# Side-chain choices in a minibinder for a DUF2442 protein

Target, a DUF2442 domain-containing protein (possibly one domain of it): MIRPADVEARDGYRIWLRYSDGTMGEIDLSHLAGRGVFKAWNKRAFFETVHVSEVGAIAWGEDLELCPDALYMQLTGKSVEEVMPGARTLIADA

Starting minibinder, 86 residues: RKFDLSPLYNKSDPDGLDKDNGELIFRAVDEETKETLMLLKAKSDGGKNTITAYIPEDVEISEEELEEILEEAKEKREKFLEEFNQ

The two are predicted to dock like this:
């Protein structure tokens, strides 16, 4: 699996990402800002704590994290099937 | 096996999963090995909620582990939506 290599906070609620395959770019997370757990981003210093966690998540502080593969798919426009070729698929009613 | 779920609401519309293009995607990772066990895509369609699990070809996962991950994803989805849409 492709993994995040680097992340940096940018102005507003944007982050810059670089992945292990050399893919890089900025993602605007403003659609999450001010809502739910993302109210924590109201403190600029907290938003600037963004880092790649020990499990490879894009994380802020200790408890707030985002899926790096979903962010990769946003950057590249790829589907889950394109990111995980040959994956087995199971559908469950939630 | 211990696992970590990392969610992302991967669209610009703030109205939640049961609106237009809203998707909530989770990554389940083995905390010891740091390997991705699966991605889970949660979608709502006409009030019906489904979770699709995508398991890498080379990942071995027991039926019990799969059920545990699915149950946690359901719980995290509910909590996320409750907080996000209040």

The binder's first three strands face the target's Val55 and its stretch from Glu65 to Ala70. The fourth strand pairs with the target's tail, from Arg88 to Ala94, while the binder's helix reaches the target's Leu32, Arg35 and Phe38.

All structures and outcomes here are predictions, with no affinity measurements behind them. In each trial, a script makes several swaps in the incumbent, the best design so far. Residues belong to the binder unless assigned to the target.

## The sheet and its flanking loops

Trial 1, Lys11Leu/Ala53Leu, is predicted to destabilize the complex. Loop residue 11, previously without a steady partner, now rests against target Leu32, and position 53 keeps its backbone pairing with target Leu90. These contacts do not explain the decline.

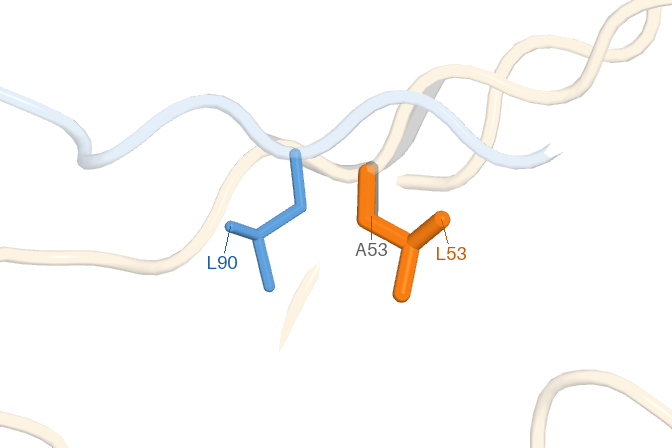
Ala53Leu beside target Leu90, with the old side chain gray, the new one orange and target residues blue. Throughout, dashed lines are the polar contacts of just the one model drawn; only those that persist from model to model count as bonds in the text.

Trial 2, Arg27Tyr/Ile55Lys, is far inferior by the score, and its binding geometry is too uncertain to interpret. In the incumbent, Arg27 on the second strand hydrogen-bonds to the backbone of target Val55, while Ile55 on the fourth pairs with and lies against target Arg88. A lysine there might repel that arginine.

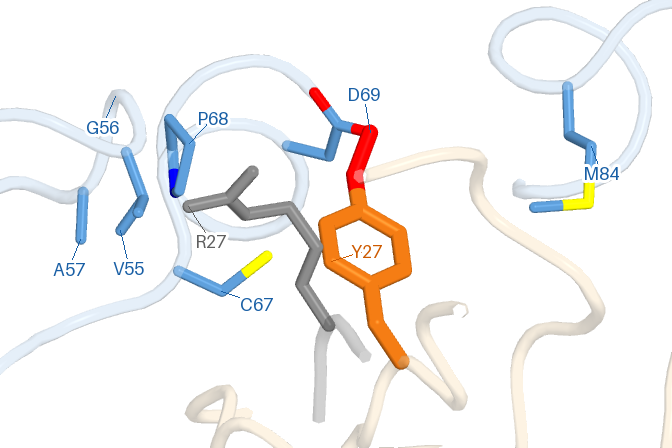
Arg27Tyr with target Val55, Cys67, Pro68 and Asp69.

With Pro7Met/Ile25Leu in trial 3, predicted affinity is lower. Leu25 extends the isoleucine's contact with target Ala70 to Cys67, Asp69 and Met73, and Met7 pairs with the backbone of target Cys67. However, Ser6 loses its hydrogen bond to target Glu65. Removing a rigid proline may unsettle the first strand.

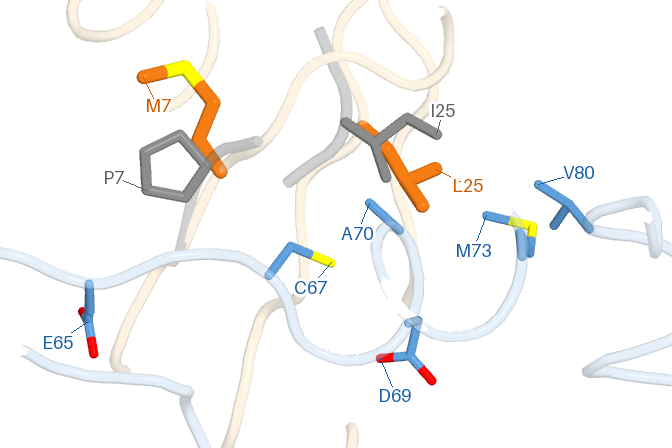
Ile25Leu and Pro7Met near target Glu65, Cys67, Ala70 and Met73.

Trial 4, Lys34Gln/Ile61Tyr, is expected to be a weaker binder. Gln34 trades the lysine's packing against target Glu54 and Val55 for a hydrogen bond to that glutamate's backbone, and Tyr61 finds no lasting partner. Losing a positive charge beside an acid is a plausible cost.

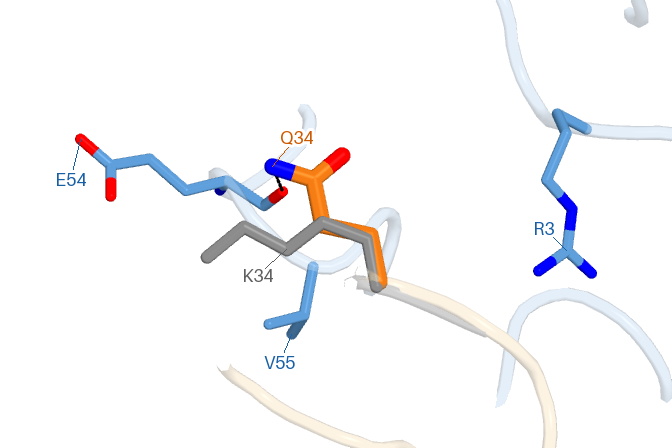
Lys34Gln with target Arg3, Glu54 and Val55.

In trial 5, Asn10Arg/Pro14Asp/Arg27Lys/Ile51His is predicted to destabilize the complex greatly. Lys27 forms a salt bridge with target Asp69 but gives up the arginine's hold on target Val55 and Pro68. Position 14 loses its backbone bond to target Arg35, Arg10 stays unengaged, and His51 preserves the old contacts. Positive charge alone seems insufficient at 27.

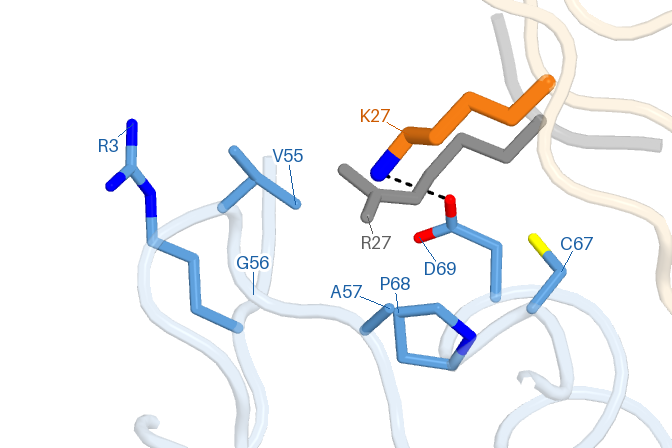
Arg27Lys among target Val55, Cys67, Pro68 and Asp69.

Predicted affinity is much lower for trial 6, Asp4Tyr/Leu8Val/Val29Ile/Leu39Phe. On the third strand, Phe39 adds contacts with target Met73 and Val80. But the shorter Val8 no longer packs against target Leu66, Cys67 and Ala70, Tyr4 only grazes target Val55, and Ile29 leaves it. Ser6 and Arg27 also lose their hydrogen bonds, suggesting a loosened sheet contact.

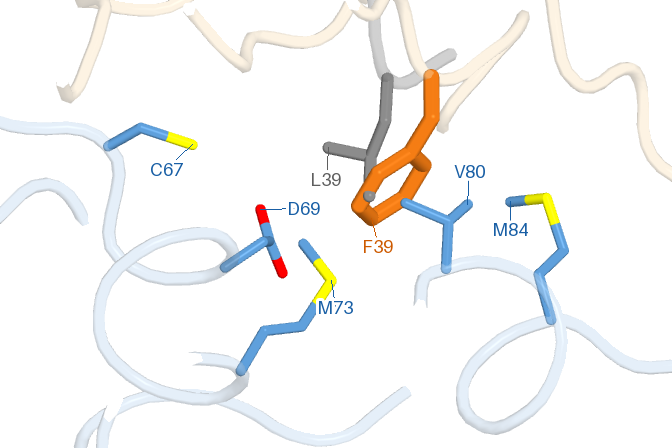
Leu39Phe beside target Asp69, Met73, Val80 and Met84.

Trial 7, Lys11Asp/Asn85Glu, leaves predicted affinity essentially unchanged. Asp11 gains a backbone hydrogen bond to target His31, while position 85, at the helix end, loses a marginal contact with target Arg35. Both positions appear tolerant, and the starting design remains the incumbent.

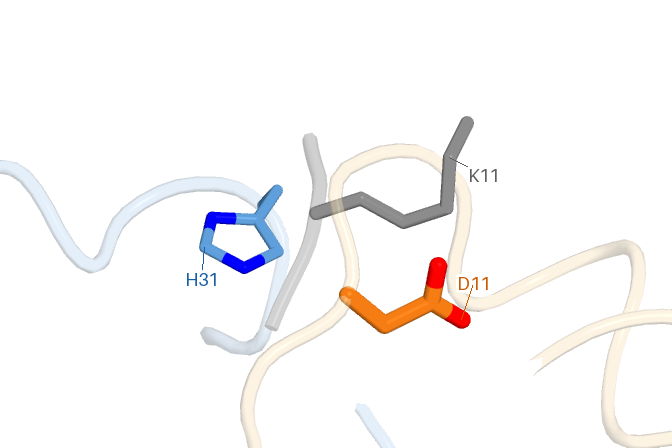
Lys11Asp next to target His31.

## The fourth strand and the second

Trial 8, Asn49Met/Tyr54Lys, is inferior by the score. Met49 retains the contacts with target Ala94. Lys54 still touches target Val80 and adds a salt bridge to target Glu81 and a hydrogen bond to target Thr89. Such polar bonds compete with water and may not compensate for a lost aromatic ring.

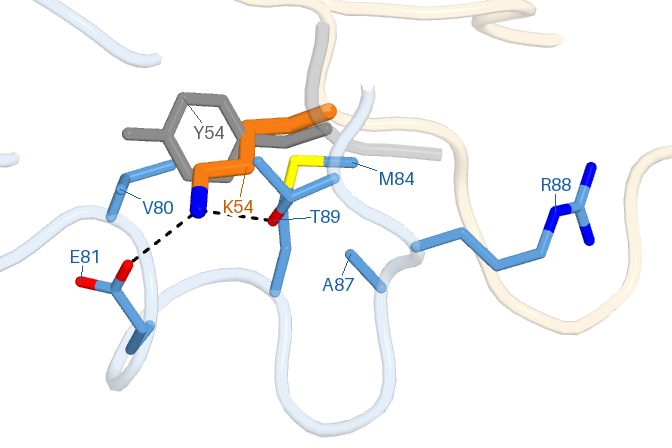
Tyr54Lys with target Val80, Glu81 and Thr89.

Trial 9, Arg27Gln/Ile51Lys/Ala53Met/Asn85Trp, is expected to be a much weaker binder. Gln27 hydrogen-bonds to target Asp69 instead of the Val55 backbone. Lys51 keeps its strand pairing but no longer packs against target Ala94, Met53 adds packing on target Leu90, and Trp85 has no steady partner. Losing the arginine is one likely cost.

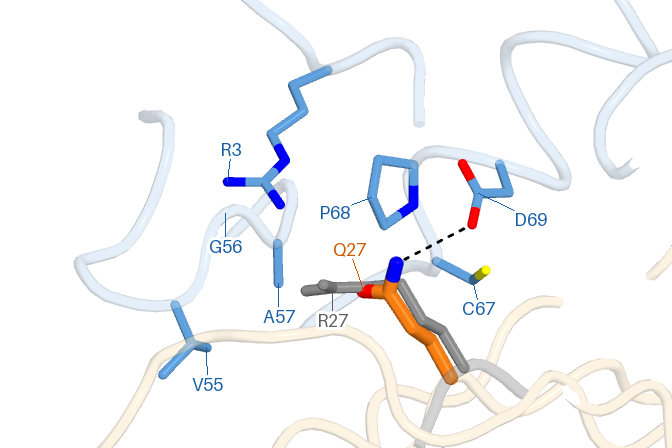
Arg27Gln with target Val55, Pro68 and Asp69.

Lys11Arg/Ile25Val/Arg27Pro/Glu57Lys, in trial 10, is predicted to destabilize the complex severely. Val25 reaches target Met73 as well as Ala70, while Arg11 and Lys57 merely brush the target. Pro27 retains only the contact with target Cys67. Lacking a backbone NH, proline may also disrupt the second strand.

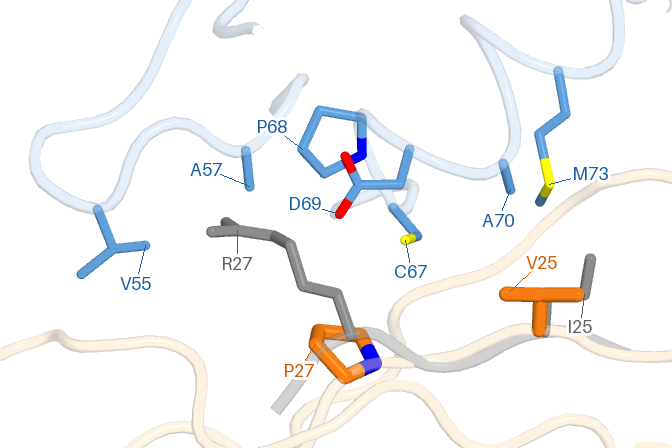
Arg27Pro and Ile25Val near target Cys67, Ala70 and Met73.

For trial 11, Tyr9Phe/Phe26Tyr/Tyr54Gly/Glu83Asp, predicted affinity is far lower. Phe9 adds target Leu66 to its Leu32 contact, Asp83 bonds to the backbone of target Val37, and position 26 remains out of contact. Gly54, however, loses the packing against target Val80, and glycine's flexibility generally suits a strand poorly.

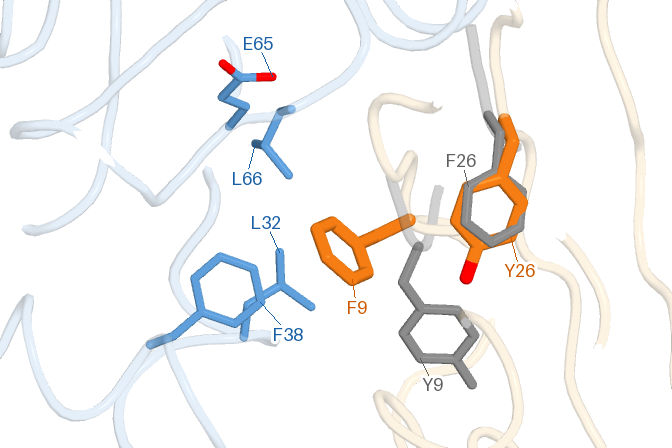
Tyr9Phe and Phe26Tyr, with target Leu32, Phe38 and Leu66.

Trial 12, Glu31Val/Ala53Ser/Tyr54Asn/Val59Ala, is also far inferior by the score. Positions 31 and 53 keep their contacts, but position 59 loses its backbone bond to target Arg88. Asn54 touches target Val80 and bonds to target Thr89, again suggesting that a polar contact is a poor substitute for the ring.

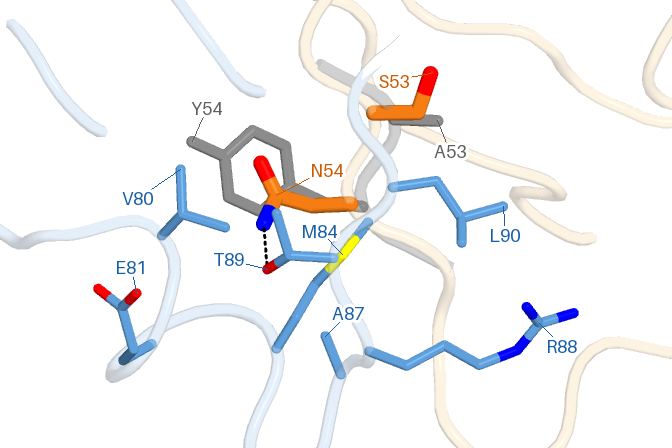
Tyr54Asn and Ala53Ser beside target Val80, Thr89 and Leu90.

Trial 13, Ile25Leu/Glu57Pro, is predicted to stabilize the complex and becomes the incumbent. Leu25 spreads from target Ala70 onto Cys67 and Met73, a nonpolar surface suited to leucine. Where Glu57 made only glancing contacts, Pro57 rests on target Gly86 and its backbone bonds to target Arg88. Proline may also stiffen this loop. Since Leu25 appeared in trial 3 too, its accompanying swap evidently matters.

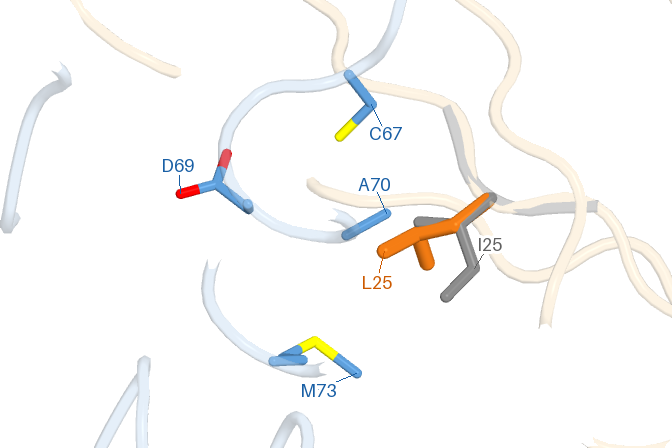
Ile25Leu against target Cys67, Asp69, Ala70 and Met73.

## The first strand, the helix and the target's tail

Trial 14, Ser6Ala/Glu31Arg/Ile51Glu/Glu83Leu, is expected to be a far weaker binder than the new incumbent. Ala6 cannot make the serine's bond to target Glu65, and Arg31 has no steady partner. Glu51 loses the packing against target Ala94 and may put a negative charge near the tail's acidic end. Leu83 gains contact with target Val37, apparently too little to compensate.

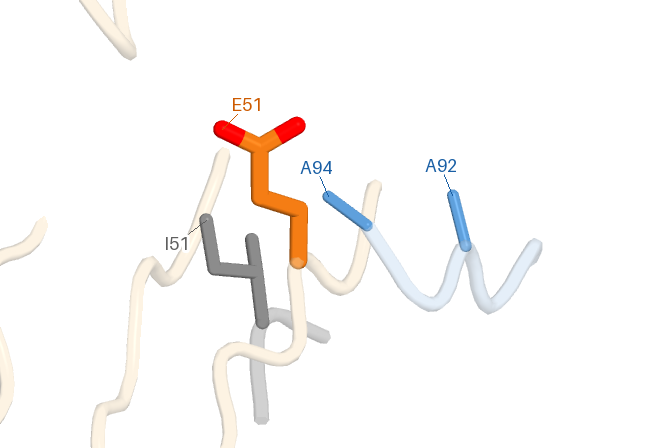
Ile51Glu beside target Ala92 and Ala94.

Predicted affinity is lower in trial 15, Ser6Thr/Leu25Met/Ile51Leu/Ile55Met. Thr6 and Met55 preserve their predecessors' contacts, but Met25 loses target Cys67, Leu51 loses target Ala94, and Pro57's bond to target Arg88 disappears. Even conservative swaps may add up to a poorer fit.

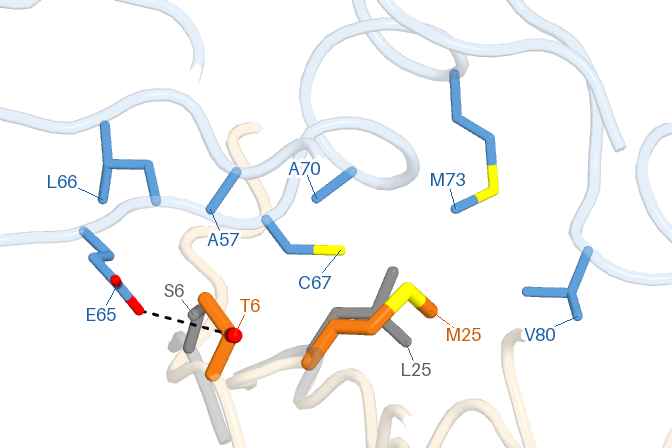
Leu25Met and Ser6Thr with target Glu65, Cys67, Ala70 and Met73.

Trial 16, Leu8Glu/Phe84Tyr, is predicted to destabilize the complex. Glu8 keeps target Cys67 and Ala70 but loses Leu66 and Leu71. On the helix, Tyr84 gains a hydrogen bond to target Arg35 and loses contact with target Phe38. Both swaps bring polar groups to largely hydrophobic surfaces, probably at a desolvation cost.

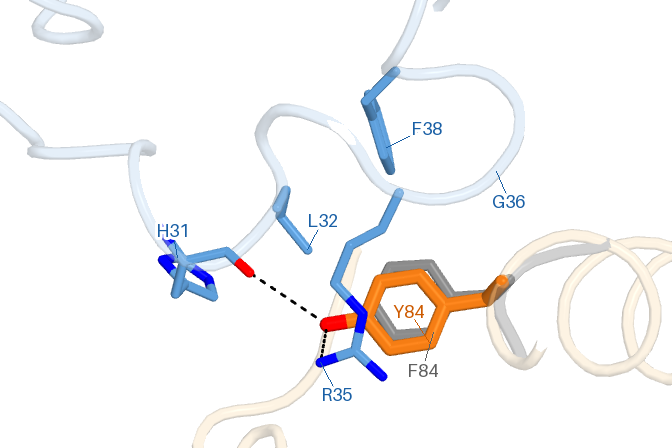
Phe84Tyr among target Leu32, Arg35 and Phe38.

Trial 17, Leu8Ser/Ala53Met, is inferior by the score. Of the leucine's partners, little Ser8 retains only target Cys67, while Met53 adds packing against target Leu90. As with valine and glutamate, reduced hydrophobic coverage at position 8 is a reasonable explanation.

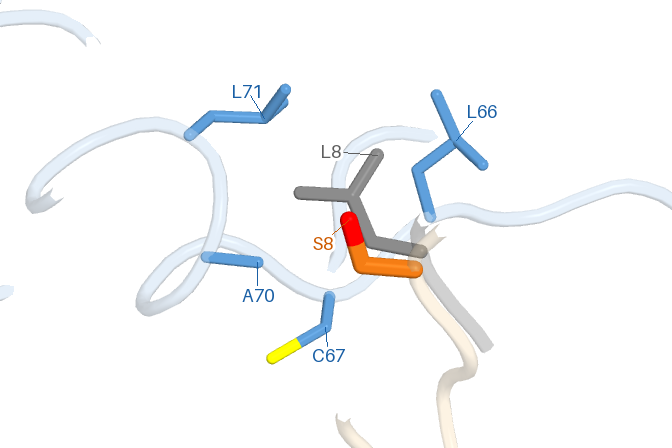
Leu8Ser facing target Leu66, Cys67, Ala70 and Leu71.

With Arg27Gln/Ile55Leu in trial 18, predicted affinity is much lower. Leu55 keeps target Arg88 and adds Leu90, although Pro57 loses its backbone bond. Gln27 again bonds to target Asp69 in place of the Val55 backbone. The mildness of the other swap casts suspicion on the missing arginine.

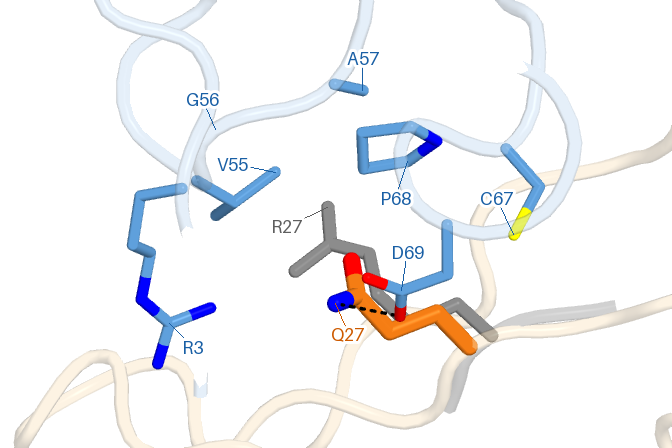
Arg27Gln near target Val55, Cys67, Pro68 and Asp69.

Trial 19, Ser12Asp/Val29Thr/Asn49Gln/Leu70Ile, is expected to be a stronger binder and replaces the incumbent. On the helix, Ile70 packs against target Ala92, which leucine only grazed. Thr29 stays on target Val55, Gln49 keeps only the backbone pairing with target Ala94, and Asp12 comes lightly into contact. Nearby, Tyr9 gains a hydrogen bond to target His31 and Lys11 reaches target Gly77. No single swap can be credited. Ser6's hydrogen bond and Ile51's side-chain packing both disappear, so neither seems essential.

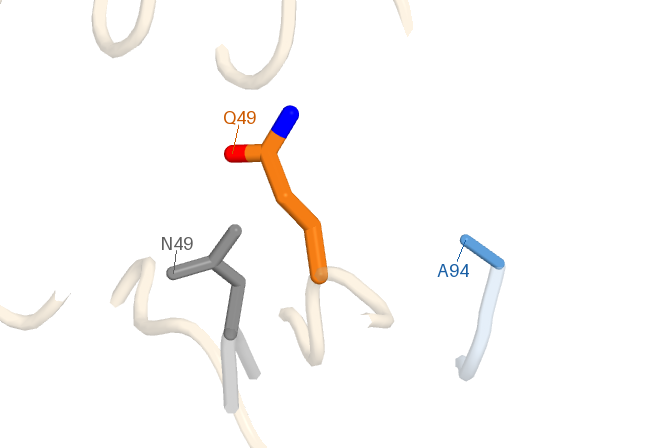
Asn49Gln beside target Ala94.

## The interface as a whole

The overall best design combines the swaps of trials 13 and 19. It is far superior to the start by the score, and its interface is modelled with confidence.

Final sequence: RKFDLSPLYNKDDPDGLDKDNGELLFRATDEETKETLMLLKAKSDGGKQTITAYIPPDVEISEEELEEIIEEAKEKREKFLEEFNQ

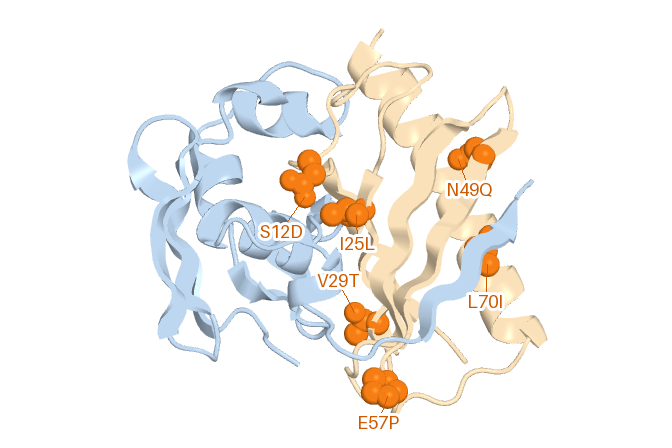
The final complex, with the target pale blue, the binder pale orange and side chains that differ from the start as orange spheres.

Because swaps always came in groups, preferences at individual positions remain inferences. The predictions favor a fourth strand whose backbone, at 49, 51, 53 and 55, pairs with the target's Ala94, Ala92, Leu90 and Arg88. Around it they favor Tyr54 against target Val80, isoleucine at 51, 55 and 70, and Pro57 against target Gly86.

The target's nonpolar patches appear to want Leu8 against Leu66, Ala70 and Leu71, and the binder's Leu25 against Ala70 and Met73. Binder Leu39 covers target Met84, while the rings of Phe80 and Phe84 meet target Phe38.

The most consistent polar preference is Arg27. Despite the like charge of nearby target Arg3, its long side chain and forked guanidinium group link the backbone of target Val55 and Gly56 with target Asp69 in the final model. Lys34 suitably complements target Glu54.

The predictions argue against replacing Arg27, shrinking or charging position 8, removing the ring at 54, and trading hydrophobic packing for an extra hydrogen bond or salt bridge.